Scientist: The target is POP5, a protein subunit of ribonucleases P and MRP, from a true limpet (Patellogastropoda). The binder is a 79-residue minibinder.

Target sequence: MSDLSCDSLHLPAFRYIVFEIVFVNKKPVEYVLNNYDVNTAIRAAVLQAHGDFGLGILQNSLHVKYMSNHQDVILVKARRGAHKLLQTAVTMFLKKIKTFDVVCRTLHIGGTIKACQKFLLQYYRKQLPALMLKCSNLDEMKEIQEVILSTCCGLESDKKLGCLT

Starting design: GKEEEERLLKIALILIFIVILELQLKIFDVEGKDKKKEKRLKRALKKAEKIENKVIKNAGNSKAIKKSMKEIEEVVKEV

Backbone model:
Amino acid sequence: MSDLSCDSLHLPAFRYIVFEIVFVNKKPVEYVLNNYDVNTAIRAAVLQAHGDFGLGILQNSLHVKYMSNHQDVILVKARRGAHKLLQTAVTMFLKKIKTFDVVCRTLHIGGTIKACQKFLLQYYRKQLPALMLKCSNLDEMKEIQEVILSTCCGLESDKKLGCLT
Amino acid sequence: GKEEEERLLKIALILIFIVILELQLKIFDVEGKDKKKEKRLKRALKKAEKIENKVIKNAGNSKAIKKSMKEIEEVVKEV
């Protein structure tokens, strides 16, 4: 029987959730998602959904690892198990970032940053034709390519540090 | 006309970038596990990047773009 006490020793301690942020109204061109606004919104949503108890459980492990303003996608780290509280709070209770109305949905849950990096590359691969066809010139196409490649590849460097706080 | 040449350029770049992304995904799958395959895939990735640069430099030349599309097919077959 493997249900005795040892499960946490054999499973990854953390989960990484990829969320899509959908702005209900058109996001102003000048507004760029930032760590403060996103973290403030997530923490407020956790408090609303689960109270001080839920926020206390998540507080030490909750970390926004990556944000893409081009695709309005974020990657959030949380301790395994507690990540379910994060998911519920973000998808059901997070309704505003700063002053903008949003709806968030889960795109992927991974056990490692590498798994999420693979997902993000596959996700962008699916959207690439539509993104590129909307480009007016070659410079715009190269910009999208650079954003996709640098953003996805940049996640791997965080894996090597392991001690991000 | 000019619109068809621009469309050919866009299609070629989309296809080549898809190949680049697929090679990146394959490299992730074998990284640290199969050094021979990883090396071969990284070489293919560099070839794909060179072909992309050729297409960009030859943006107004449909014949050169079509040749580059055949070259990218050969990169895919080798992996």
């Amino acid at each position: 029987m493997s249900d005795l006490s040892c499960d946490s020793l054999h499973l990854p301690a953390f989960r990484y959730i990829v969320f899509e942020i959908v702005f209900v109204n058109k996001k102003p061109v000048e507004y760029v998602l930032n760590n403060y606004d996103v973290n403030t919104a997530i923490r407020a949503a956790v408090l609303q959904a689960h109270g001080d108890f839920g926020l206390g459980i998540l507080q030490n492990s909750l970390h926004v690892k990556y944000m893409s303003n081009h695709q309005d996608v974020i990657l959030v780290k949380a301790r395994r198990g507690a990540h379910k509280l994060l998911q519920t709070a973000v998808t059901m209770f997070l309704k505003k970032i700063k002053t903008f109305d949003v709806v968030c949905r889960t795109l992927h849950i991974g056990g490692t940053i590498k798994a999420c990096q693979k997902f993000l590359l596959q996700y962008y691969r699916k959207q690439l034709p539509a993104l590129m066809l909307k480009c007016s010139n070659l410079d715009e196409m190269k910009e999208i390519q650079e954003v996709i490649l640098s953003t996805c590849c940049g996640l791997e460097s965080d894996k090597k540090l392991g001690c991000l706080t | 006309g000019k619109e068809e040449e621009e469309r050919l350029l866009k299609i070629a770049l989309i296809l080549i970038f898809i190949v680049i992304l697929e090679l990146q995904l394959k490299i992730f799958d074998v990284e640290g596990k199969d050094k021979k395959k990883e090396k071969r895939l990284k070489r293919a990735l560099k070839k794909a990047e060179k072909i992309e640069n050729k297409v960009i430099k030859n943006a107004g030349n449909s014949k050169a773009i079509k040749k580059s599309m055949k070259e990218i097919e050969e990169v895919v077959k080798e992996v």

Where does it sit?

Colleague: On a mostly helical surface, where the target's hydrophobic L121, L128, M132, M141 and I148 lie beside its positively charged K114, K118 and R125. The binder's first helix makes most of the contacts. All structures and outcomes here are predictions, with no measured affinities behind them. Each round is compared with the baseline, the best design so far.

Scientist: The first round is F28Q+E52Y. What happens?

Colleague: Predicted affinity is far lower, with no reliable pose. In the baseline, the binder's F28, on the first helix, rests against the target's K114, Q117 and L121, while E52, on the second, hydrogen-bonds to the target's Q145. Polar glutamine may replace that packing poorly, but either edit could be responsible.

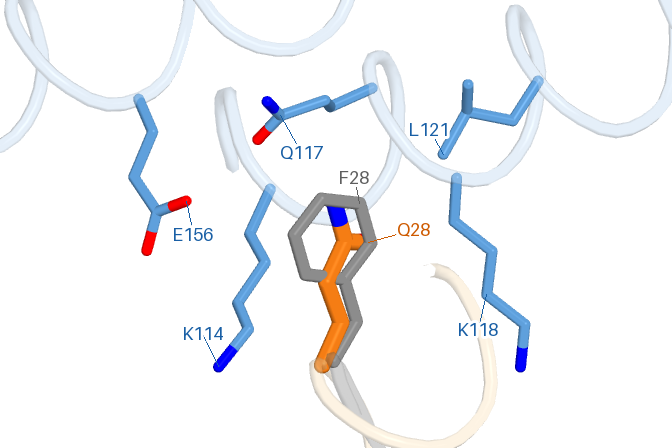
F28Q laid onto the baseline pose near target K114, Q117 and L121, with the old side chain gray, the new one orange and target residues blue. Here and below, any dashes link polar atoms that lie close in one sampled model; the text goes by what most predictions agree on, which may be fewer bonds.

Scientist: What about I18G+L21W?

Colleague: It is predicted to bind much worse and cannot be placed with confidence. Both original first-helix residues lean on the target's R125. Glycine removes a side chain and tends to weaken helices, while tryptophan may be too bulky.

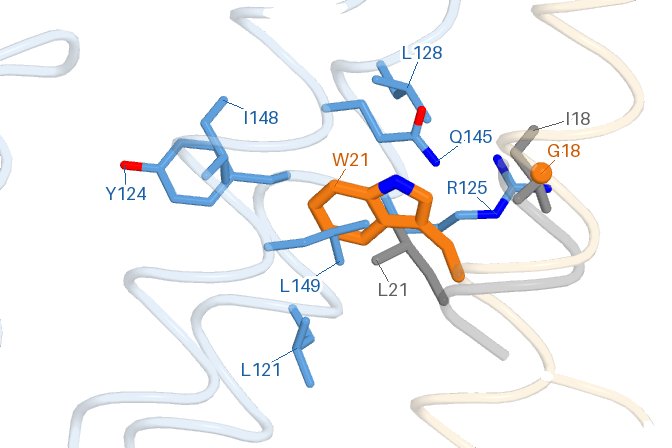
I18G and L21W near target L121, R125 and I148.

Scientist: And E22K+F28Y?

Colleague: Predicted binding is far weaker, again without a dependable pose. The binder's E22 forms a salt bridge with the target's R125, which lysine would probably repel. Tyrosine's added hydroxyl at position 28 may also cost something.

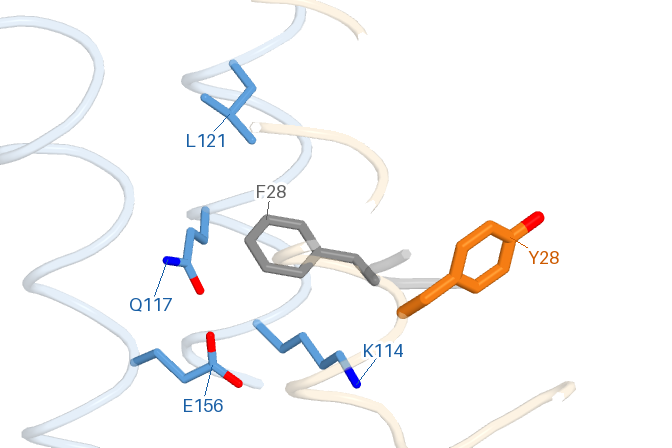
F28Y laid onto the baseline pose near target K114, Q117 and L121.

Scientist: How does K46R+E49I fare?

Colleague: Predicted affinity is higher, and this becomes the baseline. Neither second-helix position has a consistent target contact beforehand. Now both touch T165 at the target's C-terminus, and the binder's Q24 gains packing against the target's L121. The added packing plausibly helps, though the edits cannot be credited separately.

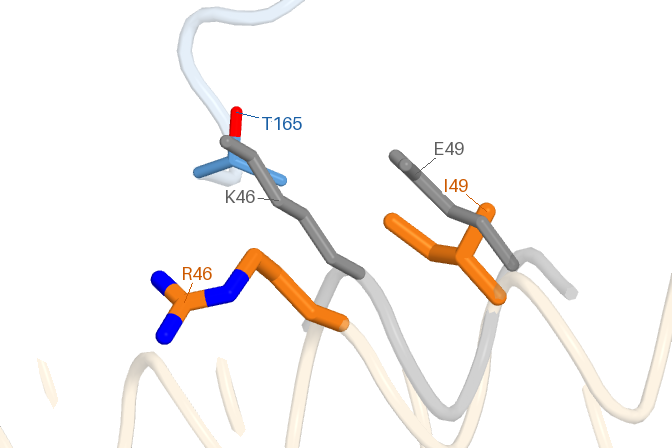
K46R and E49I beside target T165.

Scientist: Next is F28L+E52F.

Colleague: This pair is expected to enhance affinity greatly, so it carries forward too. The pose shifts. Where F28 touches the target's Q117 and L121, L28 nestles among K114, Q117, K118 and C152, perhaps fitting their nonpolar portions better. F52 packs against the target's Q145, replacing the hydrogen bond.

Elsewhere, the binder's F17 gains the target's M132 and I144, K10 swaps a backbone hydrogen bond from L133 to M132, and I14 loses P129 and L133. The benefit may lie in this overall reseating.

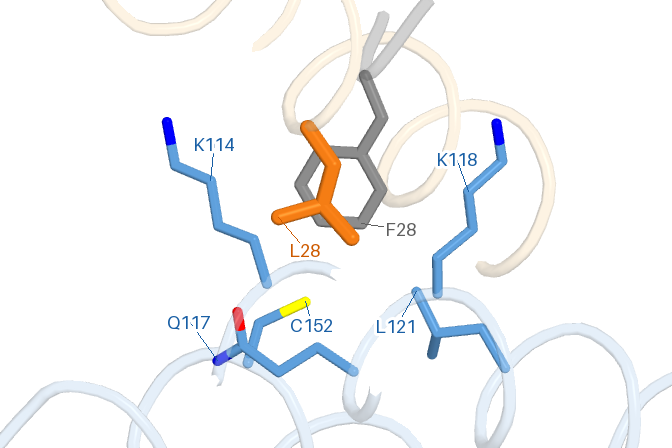
F28L among target K114, Q117, K118, L121 and C152.

Scientist: What does I49L+A59Q do?

Colleague: Predicted binding is much weaker. The binder's position 49, now against the target's L149, keeps that contact, and loop position 59 still touches the target's L138. The contacts do not explain the drop.

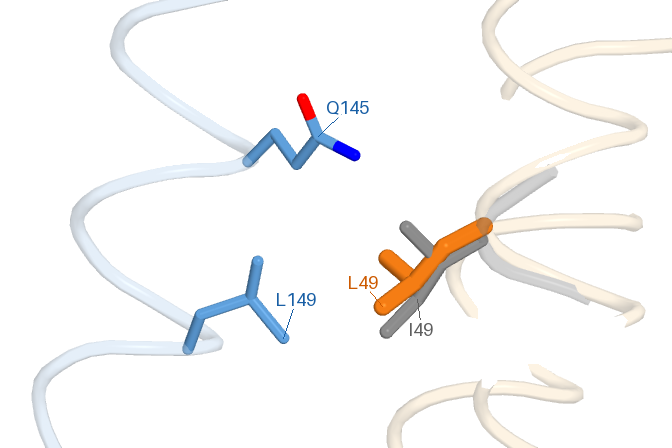
I49L near target Q145 and L149.

Scientist: And F17V+L25N?

Colleague: That is expected to reduce affinity sharply. On the binder's first helix, F17 spans the target's L128, M132, I144, Q145 and I148, whereas valine reaches only M132 and I148. Asparagine trades L25's packing on the target's K118, L121 and Q122 for a hydrogen bond to K118. Despite small adjustments around the binder's K10 and I14, the lost hydrophobic coverage probably dominates.

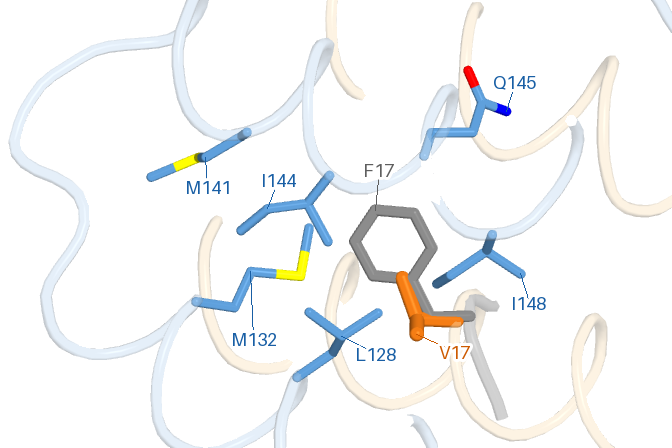
F17V near target L128, M132, I144 and I148.

Scientist: How about E22A+N53D?

Colleague: The design is predicted to bind far worse. Alanine gives up the salt bridge and most of the packing with the target's R125. Position 53, on the binder's second helix, only grazes the target's Q145 either way. The pose shifts, and the binder's K10 loses its bond to the M132 backbone. The missing salt bridge is a plausible cause, though it is not isolated.

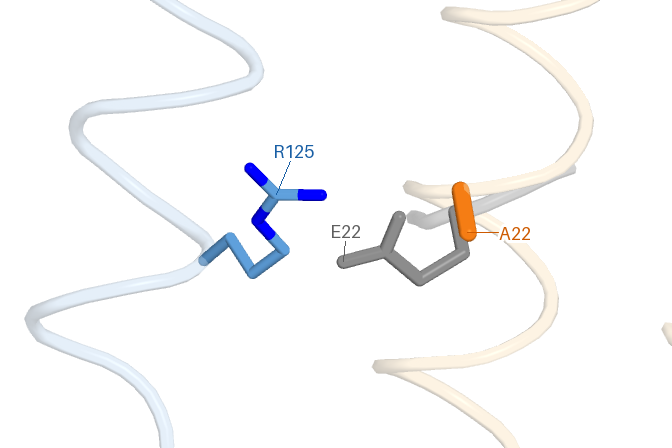
E22A beside target R125.

Scientist: What comes of K10L+L25F?

Colleague: Predicted affinity falls far lower, and no trustworthy pose emerges. The binder's K10, early in the first helix, hydrogen-bonds to the backbone of the target's M132 and C135 and lies against M141. Leucine's side chain cannot make those bonds, and phenylalanine may crowd L25's space.

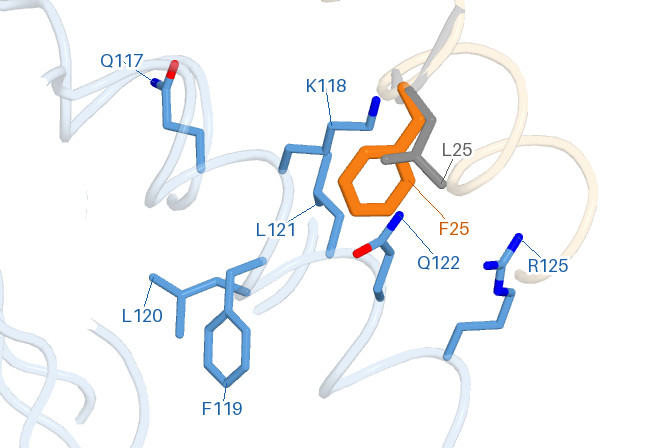
L25F laid onto the baseline pose near target K118, L121 and Q122.

Scientist: And F17W+N53L?

Colleague: Predicted binding is far weaker. The pose moves, leaving W17 on the target's M67, S68 and Y124, away from F17's patch, while L53 makes no lasting contact. The binder's L21 and Q24 lose the target's I148, and L28 loses Q117. Tryptophan may be too large for the original patch.

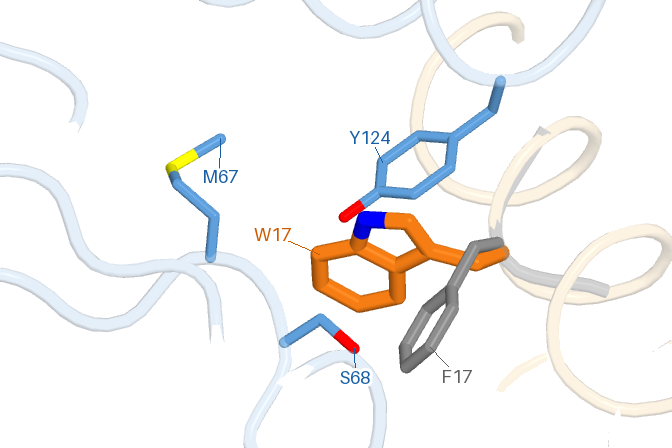
F17W near target M67, S68 and Y124, with the old binder laid onto the new pose.

Scientist: What about Q24N+L25A?

Colleague: A large drop in affinity is expected. The binder's Q24, on the first helix, hydrogen-bonds to the backbone of the target's I148; the shorter asparagine loses that bond, though it touches L121 and C152. A25 only brushes the target's L121 and Q122, and L28 loses C152. New contacts from the binder's L45 to L164 and N53 to Q145 apparently cannot compensate.

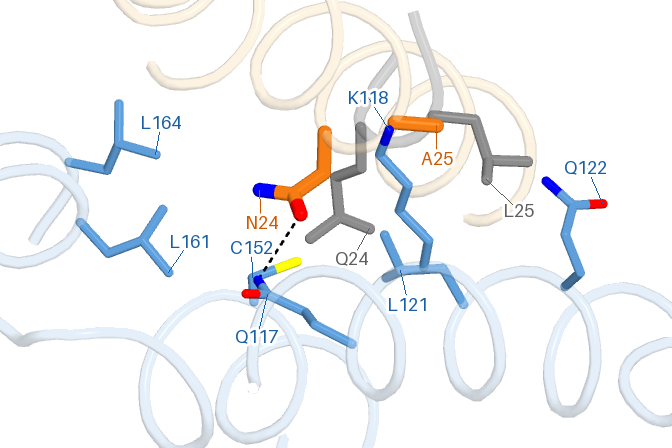
Q24N and L25A near target K118, L121, Q122 and C152.

Scientist: Then I14P+L21R?

Colleague: It is predicted to bind much worse, with its placement uncertain. The binder's I14 touches the target's M132, and L21 sits among L121, R125 and I148. Proline probably disrupts the first helix, while arginine would bring positive charge into a largely hydrophobic spot beside R125.

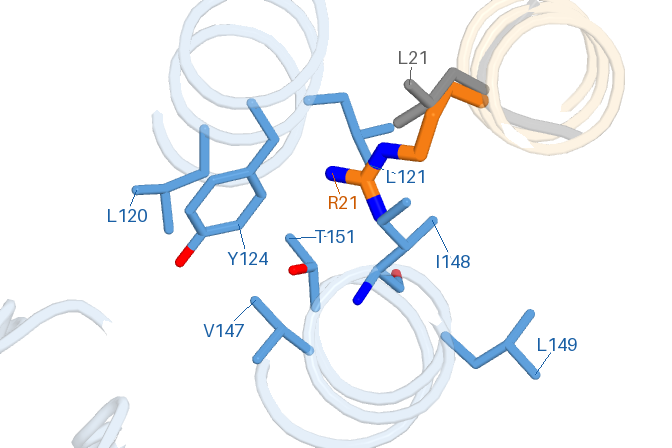
L21R laid onto the baseline pose near target L121, Y124 and I148.

Scientist: How does K10F+I14V turn out?

Colleague: Predicted affinity is much lower, and the pose is unresolved. Phenylalanine lacks the amine with which the binder's K10 bonds to the target backbone, and valine may reach the target's M132 less well.

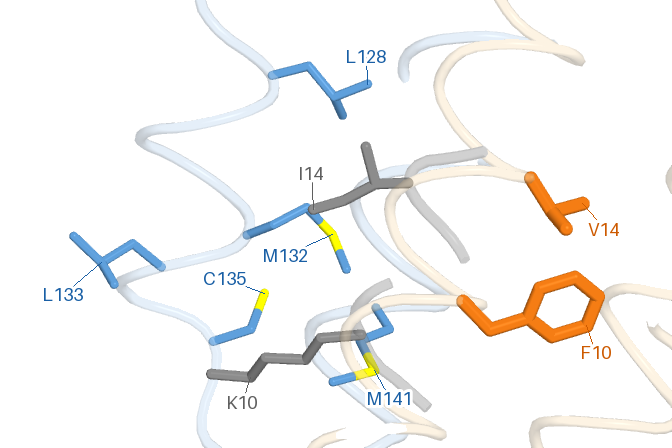
K10F and I14V laid onto the baseline pose near target M132, C135 and M141.

Scientist: And K10S+D29I?

Colleague: These edits are expected to reduce affinity greatly, leaving no credible pose. Serine can hydrogen-bond but is probably too short to stand in for K10. Isoleucine removes the salt bridge between the binder's D29, late in the first helix, and the target's K118.

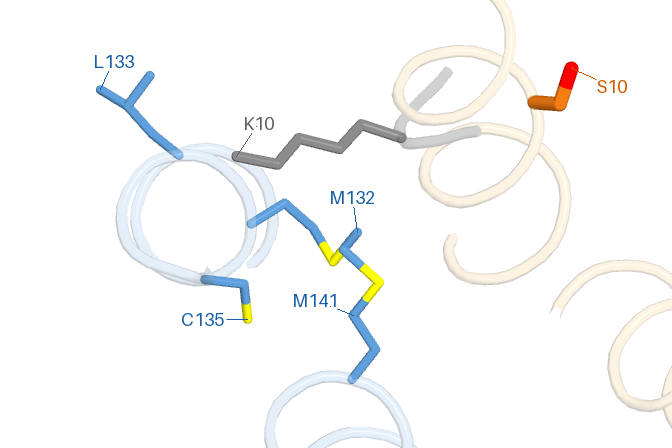
K10S laid onto the baseline pose near target M132, C135 and M141.

Scientist: What does F17L+E31K give?

Colleague: Predicted affinity is about the same, so the baseline stays. L17 keeps F17's contacts except the target's I144. In the binder's loop, E31 scarcely meets the target's K114, whereas K31 forms a salt bridge with E156. The binder's K10 also gains a bond to the L133 backbone, and I56 touches K142. Leucine seems tolerated, though these gains could mask a cost.

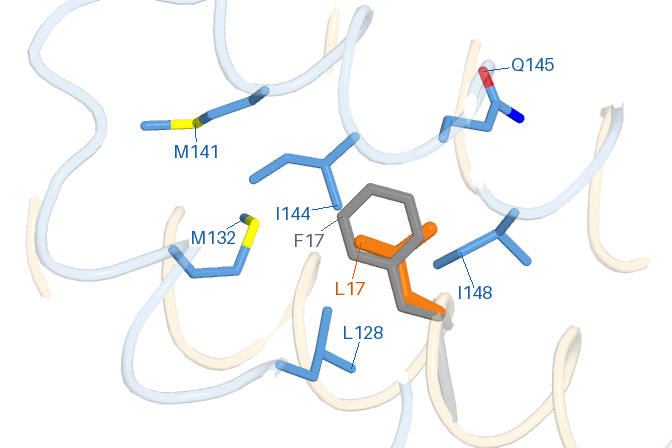
F17L near target L128, M132, I144 and I148.

Scientist: What about I14Q+L28V?

Colleague: Predicted binding is far weaker, and the binder adopts a different pose. Q14 leaves the target's M132 to pack on Y124 and hydrogen-bond to Q127, while V28 retains no stable contact. Either a polar position 14 or a shorter position 28 could unseat the helix.

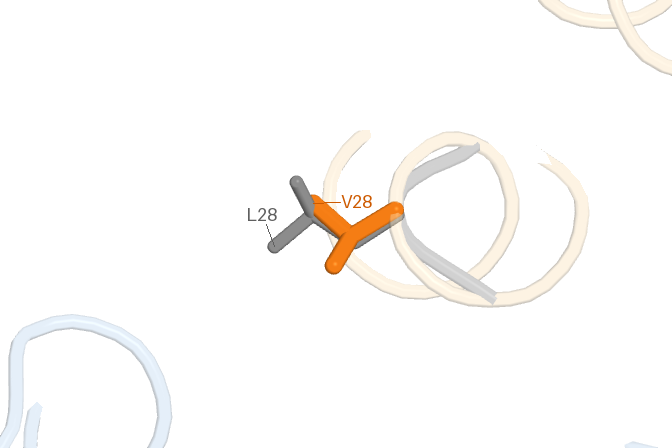
L28V with the old binder laid onto the new pose, where no target residue is close enough to draw.

Scientist: Which design is best overall?

Colleague: The one carrying K46R+E49I and F28L+E52F. It is predicted to bind far better than the start, with a confidently modelled interface.

Final design: GKEEEERLLKIALILIFIVILELQLKILDVEGKDKKKEKRLKRALRKAIKIFNKVIKNAGNSKAIKKSMKEIEEVVKEV

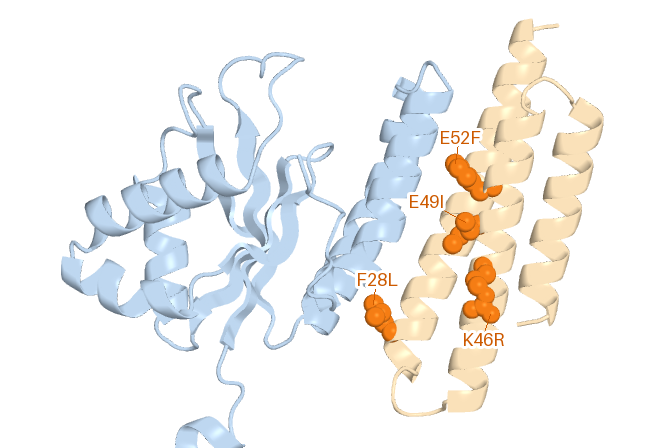
The final complex, with the target pale blue, the binder pale orange and side chains that differ from the start as orange spheres.

Scientist: So what does this target want from a binder?

Colleague: Every edit comes paired, so single-position preferences are inferences. The predictions favor a first helix with a hydrophobic face: L13 and I14 against the target's M132, phenylalanine or perhaps leucine at 17 over L128 and I148, and leucines at 21, 25 and 28 along the stretch from K114 to R125.

Around that face, they favor the binder's K10 and Q24 reaching the target backbone, and acidic E22 and D29 pairing with R125 and K118. On the second helix, hydrophobic I49 and F52 cover the target's L149 and Q145.

They disfavor designs that remove those polar contacts, put glycine or proline in the first helix, or make its hydrophobic residues much smaller, bulkier or polar.